# Designing a minibinder against XisI

A loop near the C-terminus of XisI, a protein from Cyanophyceae, carries a tyrosine between a leucine and a proline. Its side chain offers a binder both an aromatic face and a hydroxyl group. The design work against this target began from a 68-residue helical minibinder.

Target sequence: MEPQPSTSLTQHIQPNEMVPIEICQQAIIETLLESIPVNLIPDTLQVVSVFDRQRDRYQLLCQGWVKEEKRVFYPVIHIEIIHGKVWIQHNQSDLDIGEALSNHGIPKSQIVLGLYPPSIRQLNPTYAVQH

Starting binder: QKEEAEEKFKLYYKLHDIFNYLRRVIYLNEGKRGAVAKVLNFLYKRFGGYFDQFMREQFESLMRLVEV

Modelled complex:
């Protein structure tokens, strides 16, 4: 019989209510680990995770070499928790990270599209603008 | 007003998504710089009038990658 803390928390979450930081951390990590491609990049490249739960900075990096000559090193996704909100700061993947995080239990009203300027964030009120 | 804002966000989102895709193409495929440059020029001709400063900087960053 498995413990049911996440199931219990999911059942109690009301629409538009902010979820606790621990749920955000878990959702971010699960979302990012599920987004790592298995067979979609050359085998000389890898996507690595850098998760700092103490400072709430979560990043996937793509690194390696193309044709043994070109260094590849770039952030794929960078997410932070700032004042209880989940900030999508960078997204170089094909994934709609906001939708993916929402599917893992973070309401969109607790997510900020930090990759866009504030004036653009205001055009989509489904997400939080800032805090 | 809502419809106009929603259409602007969709265009902005789509352009940003395309720029991210083109950046990945450049990172992963050395031989595609010419093709990416053609796409960038088309996007600028068609949508450049809608670029704000942030989108213009993204476009210019990509143009520099294809020139090298």
């Amino acid at each position: 019989m498995e413990p049911q803390p996440s199931t219990s928390l999911t059942q109690h979450i009301q629409p538009n209510e902010m979820v606790p930081i621990e749920i955000c951390q878990q959702a971010i990590i699960e979302t990012l680990l599920e987004s790592i491609p298995v067979n979609l990049i050359p085998d000389t490249l890898q996507v690595v995770s850098v998760f700092d739960r103490q400072r709430d900075r979560y990043q996937l990096l793509c690194q390696g070499w193309v044709k043994e000559e070109k260094r590849v090193f770039y952030p794929v996704i960078h997410i932070e928790i700032i004042h209880g909100k989940v900030w999508i700061q960078h997204n170089q993947s094909d994934l709609d990270i906001g939708e993916a995080l929402s599917n893992h239990g973070i309401p969109k009203s607790q997510i900020v599209l930090g990759l866009y300027p504030p004036s653009i964030r205001q055009l989509n009120p489904t997400y939080a603008v800032q805090h | 007003q809502k419809e106009e804002a929603e259409e602007k966000f969709k265009l902005y989102y789509k352009l940003h998504d395309i720029f991210n895709y083109l950046r990945r193409v450049i990172y992963l495929n050395e031989g595609k710089r010419g093709a990416v440059a053609k796409v960038l020029n088309f996007l600028y001709k068609r949508f450049g009038g809608y670029f704000d400063q942030f989108m213009r900087e993204q476009f210019e960053s990509l143009m520099r990658l294809v020139e090298v």

That tyrosine is target Y116. All structures and effects on binding described here came from computation, and none was measured. Each variant was made from the parent sequence, meaning the best design up to that point, and compared with it. The starting binder could not be placed reliably on the target.

## The hydrophobic patches and the target's Q92 loop

The first variant carried Y27I, near the end of binder helix 1, and was predicted to bind more tightly. The binder now took up a defined position, with I27 resting on the target strand residues V72 and Y74. A compact, branched hydrocarbon probably fitted this surface better than a long aromatic with a polar tip. Y27I was carried forward.

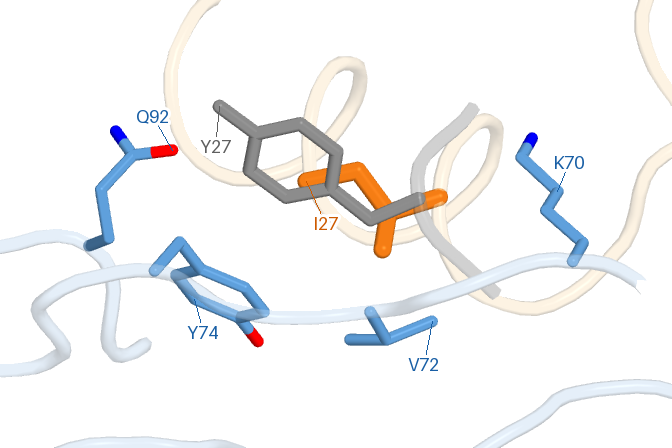
Binder substitution Y27I beside target K70, V72, Y74 and Q92, with the old side chain in gray, the new one in orange and target residues in blue. Dashes in these pictures mark polar contacts in a single prediction; a bond that most other predictions lack is treated as absent in the text.

With F9Q, earlier in helix 1, predicted affinity decreased sharply. The phenylalanine had nestled among target L113, Y116, I120, L123 and N124, whereas the glutamine variant had no reliable binding mode. A polar amide was likely a poor replacement for a ring in such a largely hydrophobic pocket. F9 was retained.

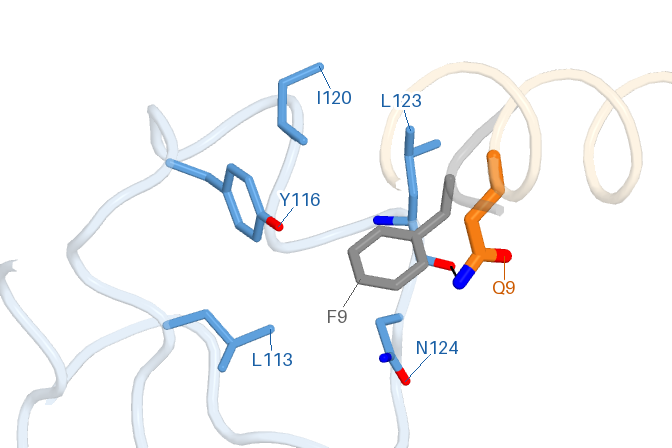
Binder F9Q among target L113, Y116, I120, L123 and N124.

R24L and I26T, made together in helix 1, gave a variant predicted to bind far more weakly. R24 had lain along target Q92 and S93 and hydrogen-bonded to their backbone, while I26 only grazed target K70. The new complex could not be modelled with confidence. Leucine cannot make arginine's side-chain hydrogen bonds, which made R24L the likelier cause, but the substitutions were not separated. Neither was kept.

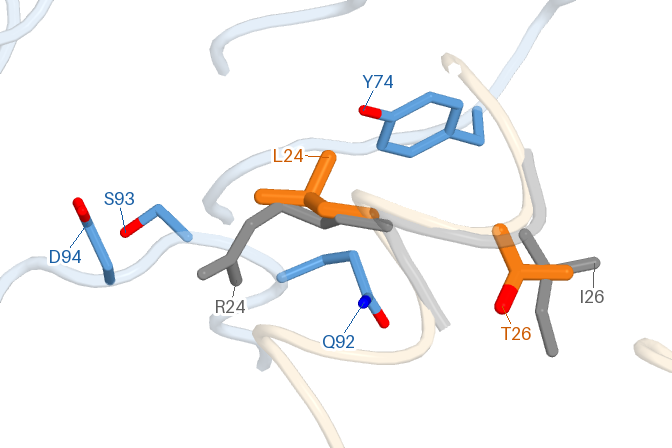
Binder R24L and I26T, with target Y74, Q92, S93 and D94.

F54N, in helix 3, brought a large decrease in predicted affinity. F54 had packed against target P117, and with asparagine the binder's placement became uncertain. Aromatic rings stack well against proline, and a small polar residue presumably could not supply that contact or support the binder's own fold as well. The parent sequence was unchanged.

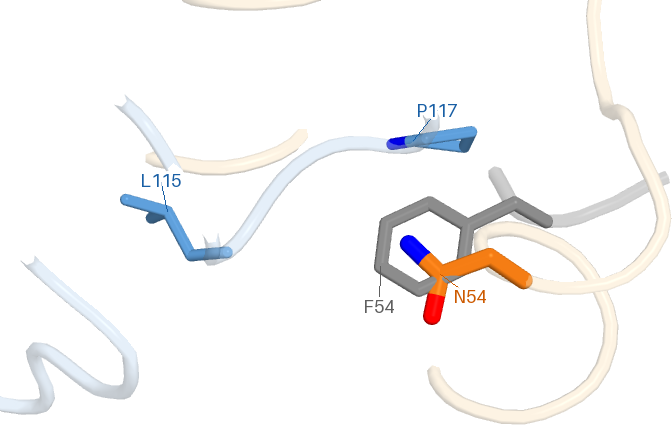
Binder F54N near target L115 and P117.

## Around target Y116 and the binder's loops

The helix 1 substitution Y12F left predicted affinity about the same. Both rings lay against target Y116 and I120, suggesting that the hydroxyl added little to this packing. Elsewhere, binder R23 lost its contact with target Q92. The parent sequence kept Y12.

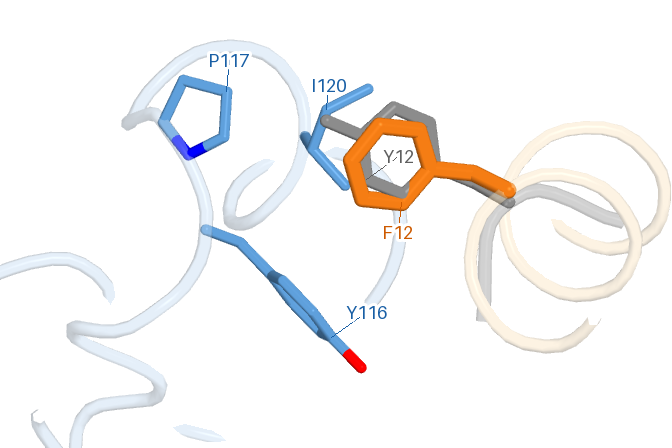
Binder Y12F alongside target Y116, P117 and I120.

A variant combining Y13F and I27L, both in helix 1, was predicted to bind more weakly. Y13 had hydrogen-bonded to target D96 and packed against Y116, and I27 had covered V72 and Y74. The variant lacked a dependable binding mode. Phenylalanine removed a hydrogen-bonding group and leucine moved the branch point of the side chain, so either could have disturbed the fit. Both were dropped.

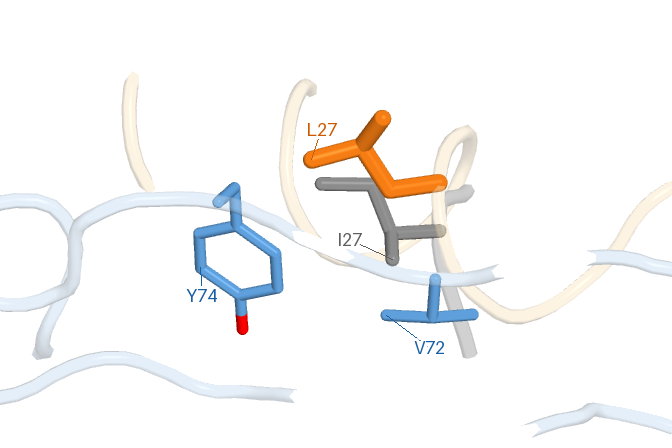
Binder I27L over target V72 and Y74.

When R33D in helix 2 was paired with D52L in a loop, predicted affinity fell steeply. R33 had made no consistent contact with the target, and D52 had only brushed target I120. Such sparse contacts did not explain why the variant could no longer be positioned reliably, although the charge changes may have unsettled the binder itself. The pair was discarded.

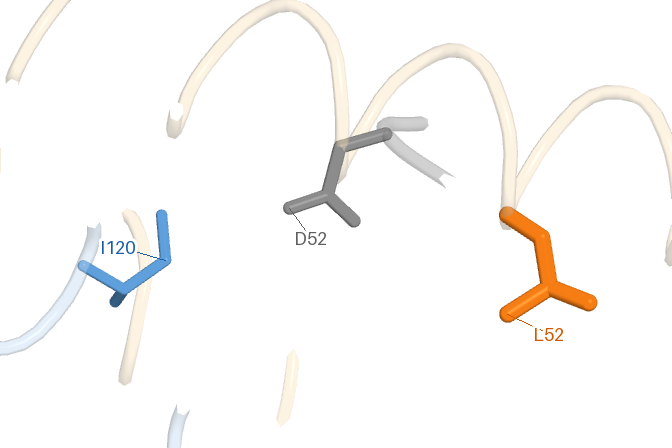
Binder D52L near target I120, with the variant superimposed on the earlier design's pose.

G48P, in a binder loop, increased predicted affinity. Neither glycine nor proline made lasting contact with the target, so the effect was presumably indirect, perhaps through a stiffer loop. Binder H16 gained a hydrogen bond to target Y116, and F54 began packing against the same tyrosine. Meanwhile H16 lost its packing with target L115, R24 its packing with Q92, and binder E30 its salt bridge with K70. This variant became the parent sequence.

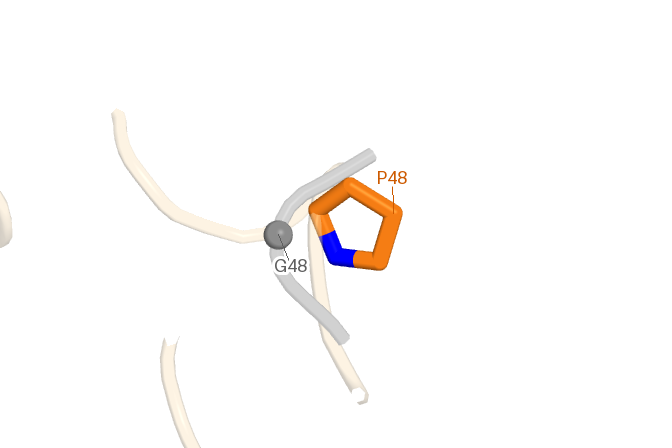
Binder G48P, with no target residue near enough to be drawn.

With Y13L and L28V in helix 1, the binder was predicted to bind more tightly. L13 still packed against target Y116 but gave up the hydrogen bond to D96, so that bond appeared dispensable in this setting. L28 had only skimmed target I41, P42 and L45, whereas the shorter valine settled against P42. Binder F9 also exchanged its contact with Y116 for one with target Y127. Better hydrophobic fit at either position could have accounted for the gain, and both substitutions were kept.

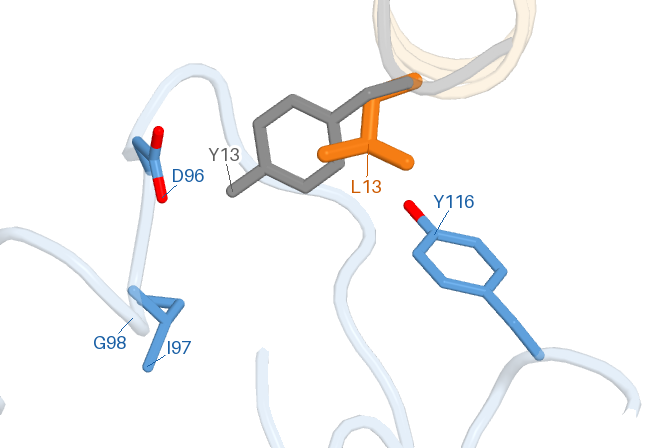
Binder Y13L with target D96, I97, G98 and Y116.

## The target's N91–D94 loop and its flanks

Predicted affinity decreased when A5I and R24K were introduced into helix 1. Isoleucine touched target L123, as alanine had. Lysine preserved the salt bridge that R24 had by then formed with target D94, but not the accompanying packing, and binder F9 lost contact with Y127. Arginine's broad guanidinium group may have suited this loop better than charge alone, though the extra bulk at position 5 could also have been responsible. Neither substitution was adopted.

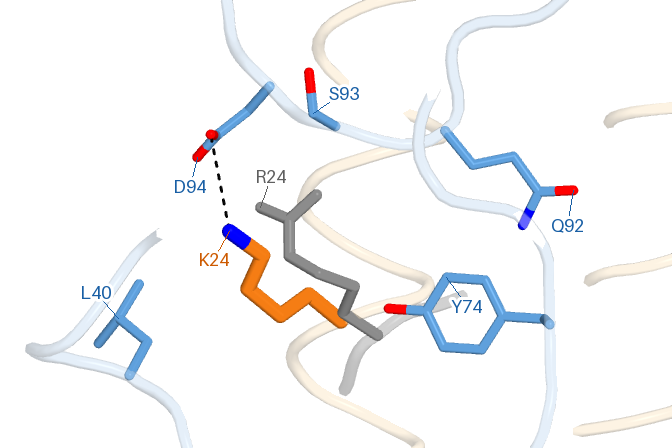
Binder R24K with target L40, Y74, Q92, S93 and D94.

The variant with R23I in helix 1 and E30K in the following loop was predicted to bind much more weakly. R23 had rested against target Q92 and E30 had sat at the fringe of K70, but the new sequence yielded no trustworthy complex. Lysine at position 30 may have been repelled by K70, and isoleucine may have matched the polar Q92 poorly. Their shares could not be told apart, and the parent sequence stayed.

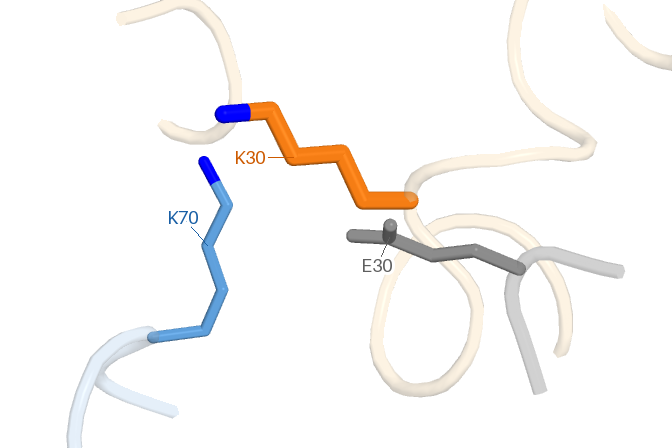
Binder E30K near target K70.

A5D and Y21R, both in helix 1, together increased predicted affinity. Aspartate maintained the contact with target L123. Y21 had not engaged the target consistently, whereas R21 reached D94. A second positive side chain near that carboxylate was a plausible benefit, as was an acidic residue near the start of a helix, where negative charge tends to be stabilizing. Both were carried forward.

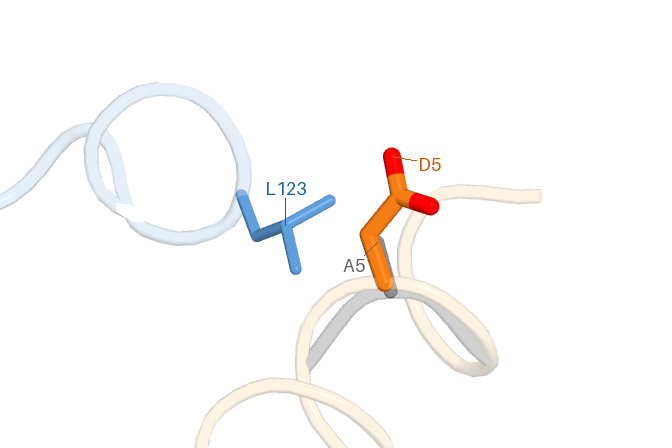
Binder A5D beside target L123.

For L13I combined with N20L, again in helix 1, the prediction was much weaker binding. Isoleucine packed against target Y116 just as leucine had. N20 had touched target Q92 and hydrogen-bonded to the backbone of N91 and S93, but L20 merely packed against N91 and Q92. Binder R23 also lost contact with Q92. Covering polar backbone groups without satisfying them was the likelier problem, although L13I was not tested alone. Both substitutions were set aside.

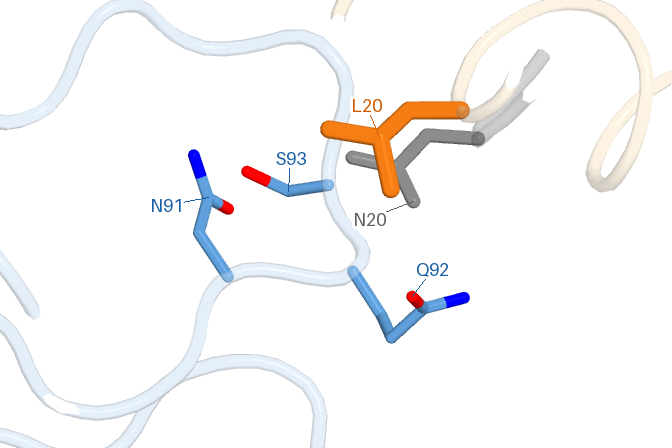
Binder N20L against target N91, Q92 and S93.

## Along binder helix 1

E7R, near the start of helix 1, made no appreciable difference to predicted affinity. Neither side chain contacted the target steadily, which probably explained why a charge reversal was tolerated. E7 remained in the parent sequence.

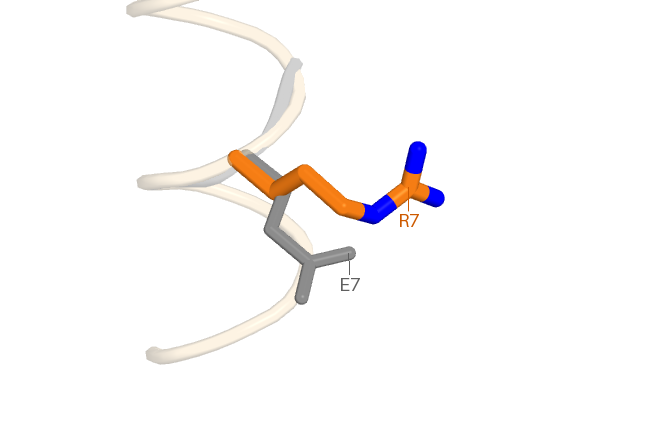
Binder E7R, with no target residue within drawing range.

R23P and V28K, toward the other end of the helix, lowered predicted affinity greatly. The parent sequence had placed R23 against target Q92 and V28 against P42, while the variant had no convincing position on the target. Proline tends to break a helix, and lysine brought a charge to a hydrophobic contact, so either could have been costly. Neither was retained.

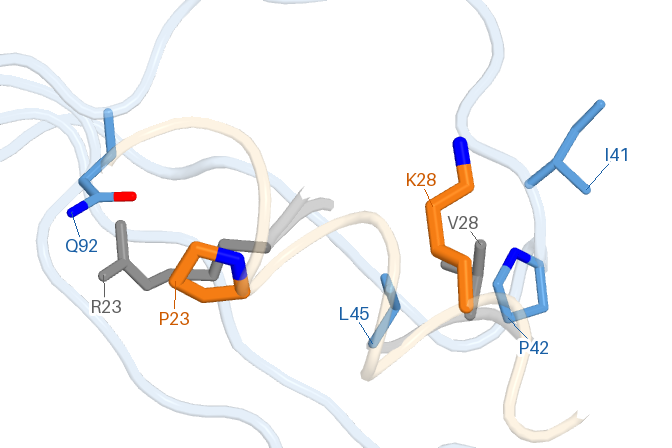
Binder V28K and R23P, with target I41, P42, L45 and Q92.

A variant carrying D5N, L13Q and I26L, all in helix 1, was predicted to bind more tightly. N5 stayed against target L123 and Q13 against Y116, so neither contact seemed to require a hydrophobic residue. Where I26 had only grazed target K70, L26 hydrogen-bonded to it through the binder's backbone, suggesting a small shift of the helix end. Binder F9 regained Y116, N20 gained a hydrogen bond to target Q92, and R24 gained one to the Q92 backbone. The hydrogen bonds from H16 to Y116 and from N20 to the S93 backbone were lost, as was the packing of R21 against D94. No single substitution could be credited, and all three were kept.

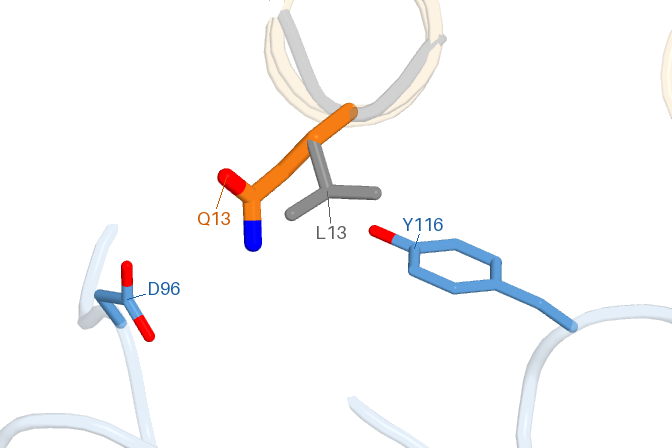
Binder L13Q near target D96 and Y116.

## The whole interface

That variant was the best design overall. It had a confidently modelled interface and was predicted to bind far more tightly than the starting binder, from which it differed by A5N, Y13Q, Y21R, I26L, Y27I, L28V and G48P.

Final binder: QKEENEEKFKLYQKLHDIFNRLRRVLIVNEGKRGAVAKVLNFLYKRFPGYFDQFMREQFESLMRLVEV

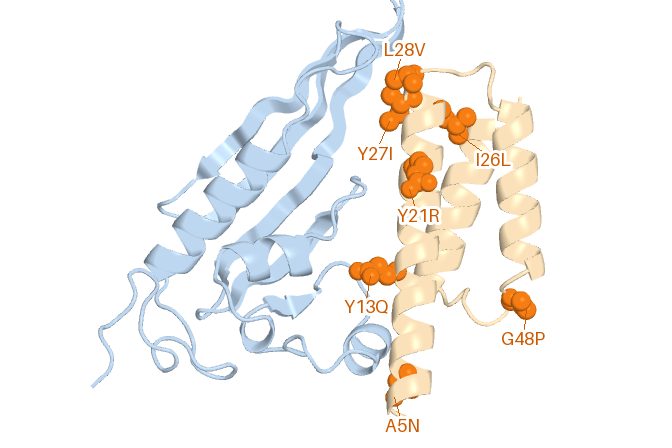
The final complex, with the target in pale blue, the binder in pale orange and side chains that differ from the start as orange spheres.

## What XisI wants from a binder

The predictions favored one long helix spanning three kinds of surface. Around target Y116 and I120, they favored aromatic side chains: F9 in the hydrophobic pocket, tyrosine or phenylalanine at binder position 12, and F54 against target P117. Binder H16 and Q13 also lay against Y116, while N5 and K8 covered L123.

At the target's N91–D94 loop, the preference was for polar and positive groups. Binder N20 and R24 supplied hydrogen bonds to the backbone, and R21 and R24 formed salt bridges with D94. At the far end of the helix, compact hydrophobic residues were favored, with I27 on target V72 and Y74 and V28 on P42. Target K70 was held by the backbone of binder L26 and I27 and by a salt bridge from E30.

The predictions argued most directly against replacing F9 or F54 with polar amides, or returning to tyrosine at position 27. On the less certain evidence of combined substitutions, they also disfavored hydrophobic replacements at positions 20, 23 and 24, proline within helix 1, and lysine at positions 28 or 30.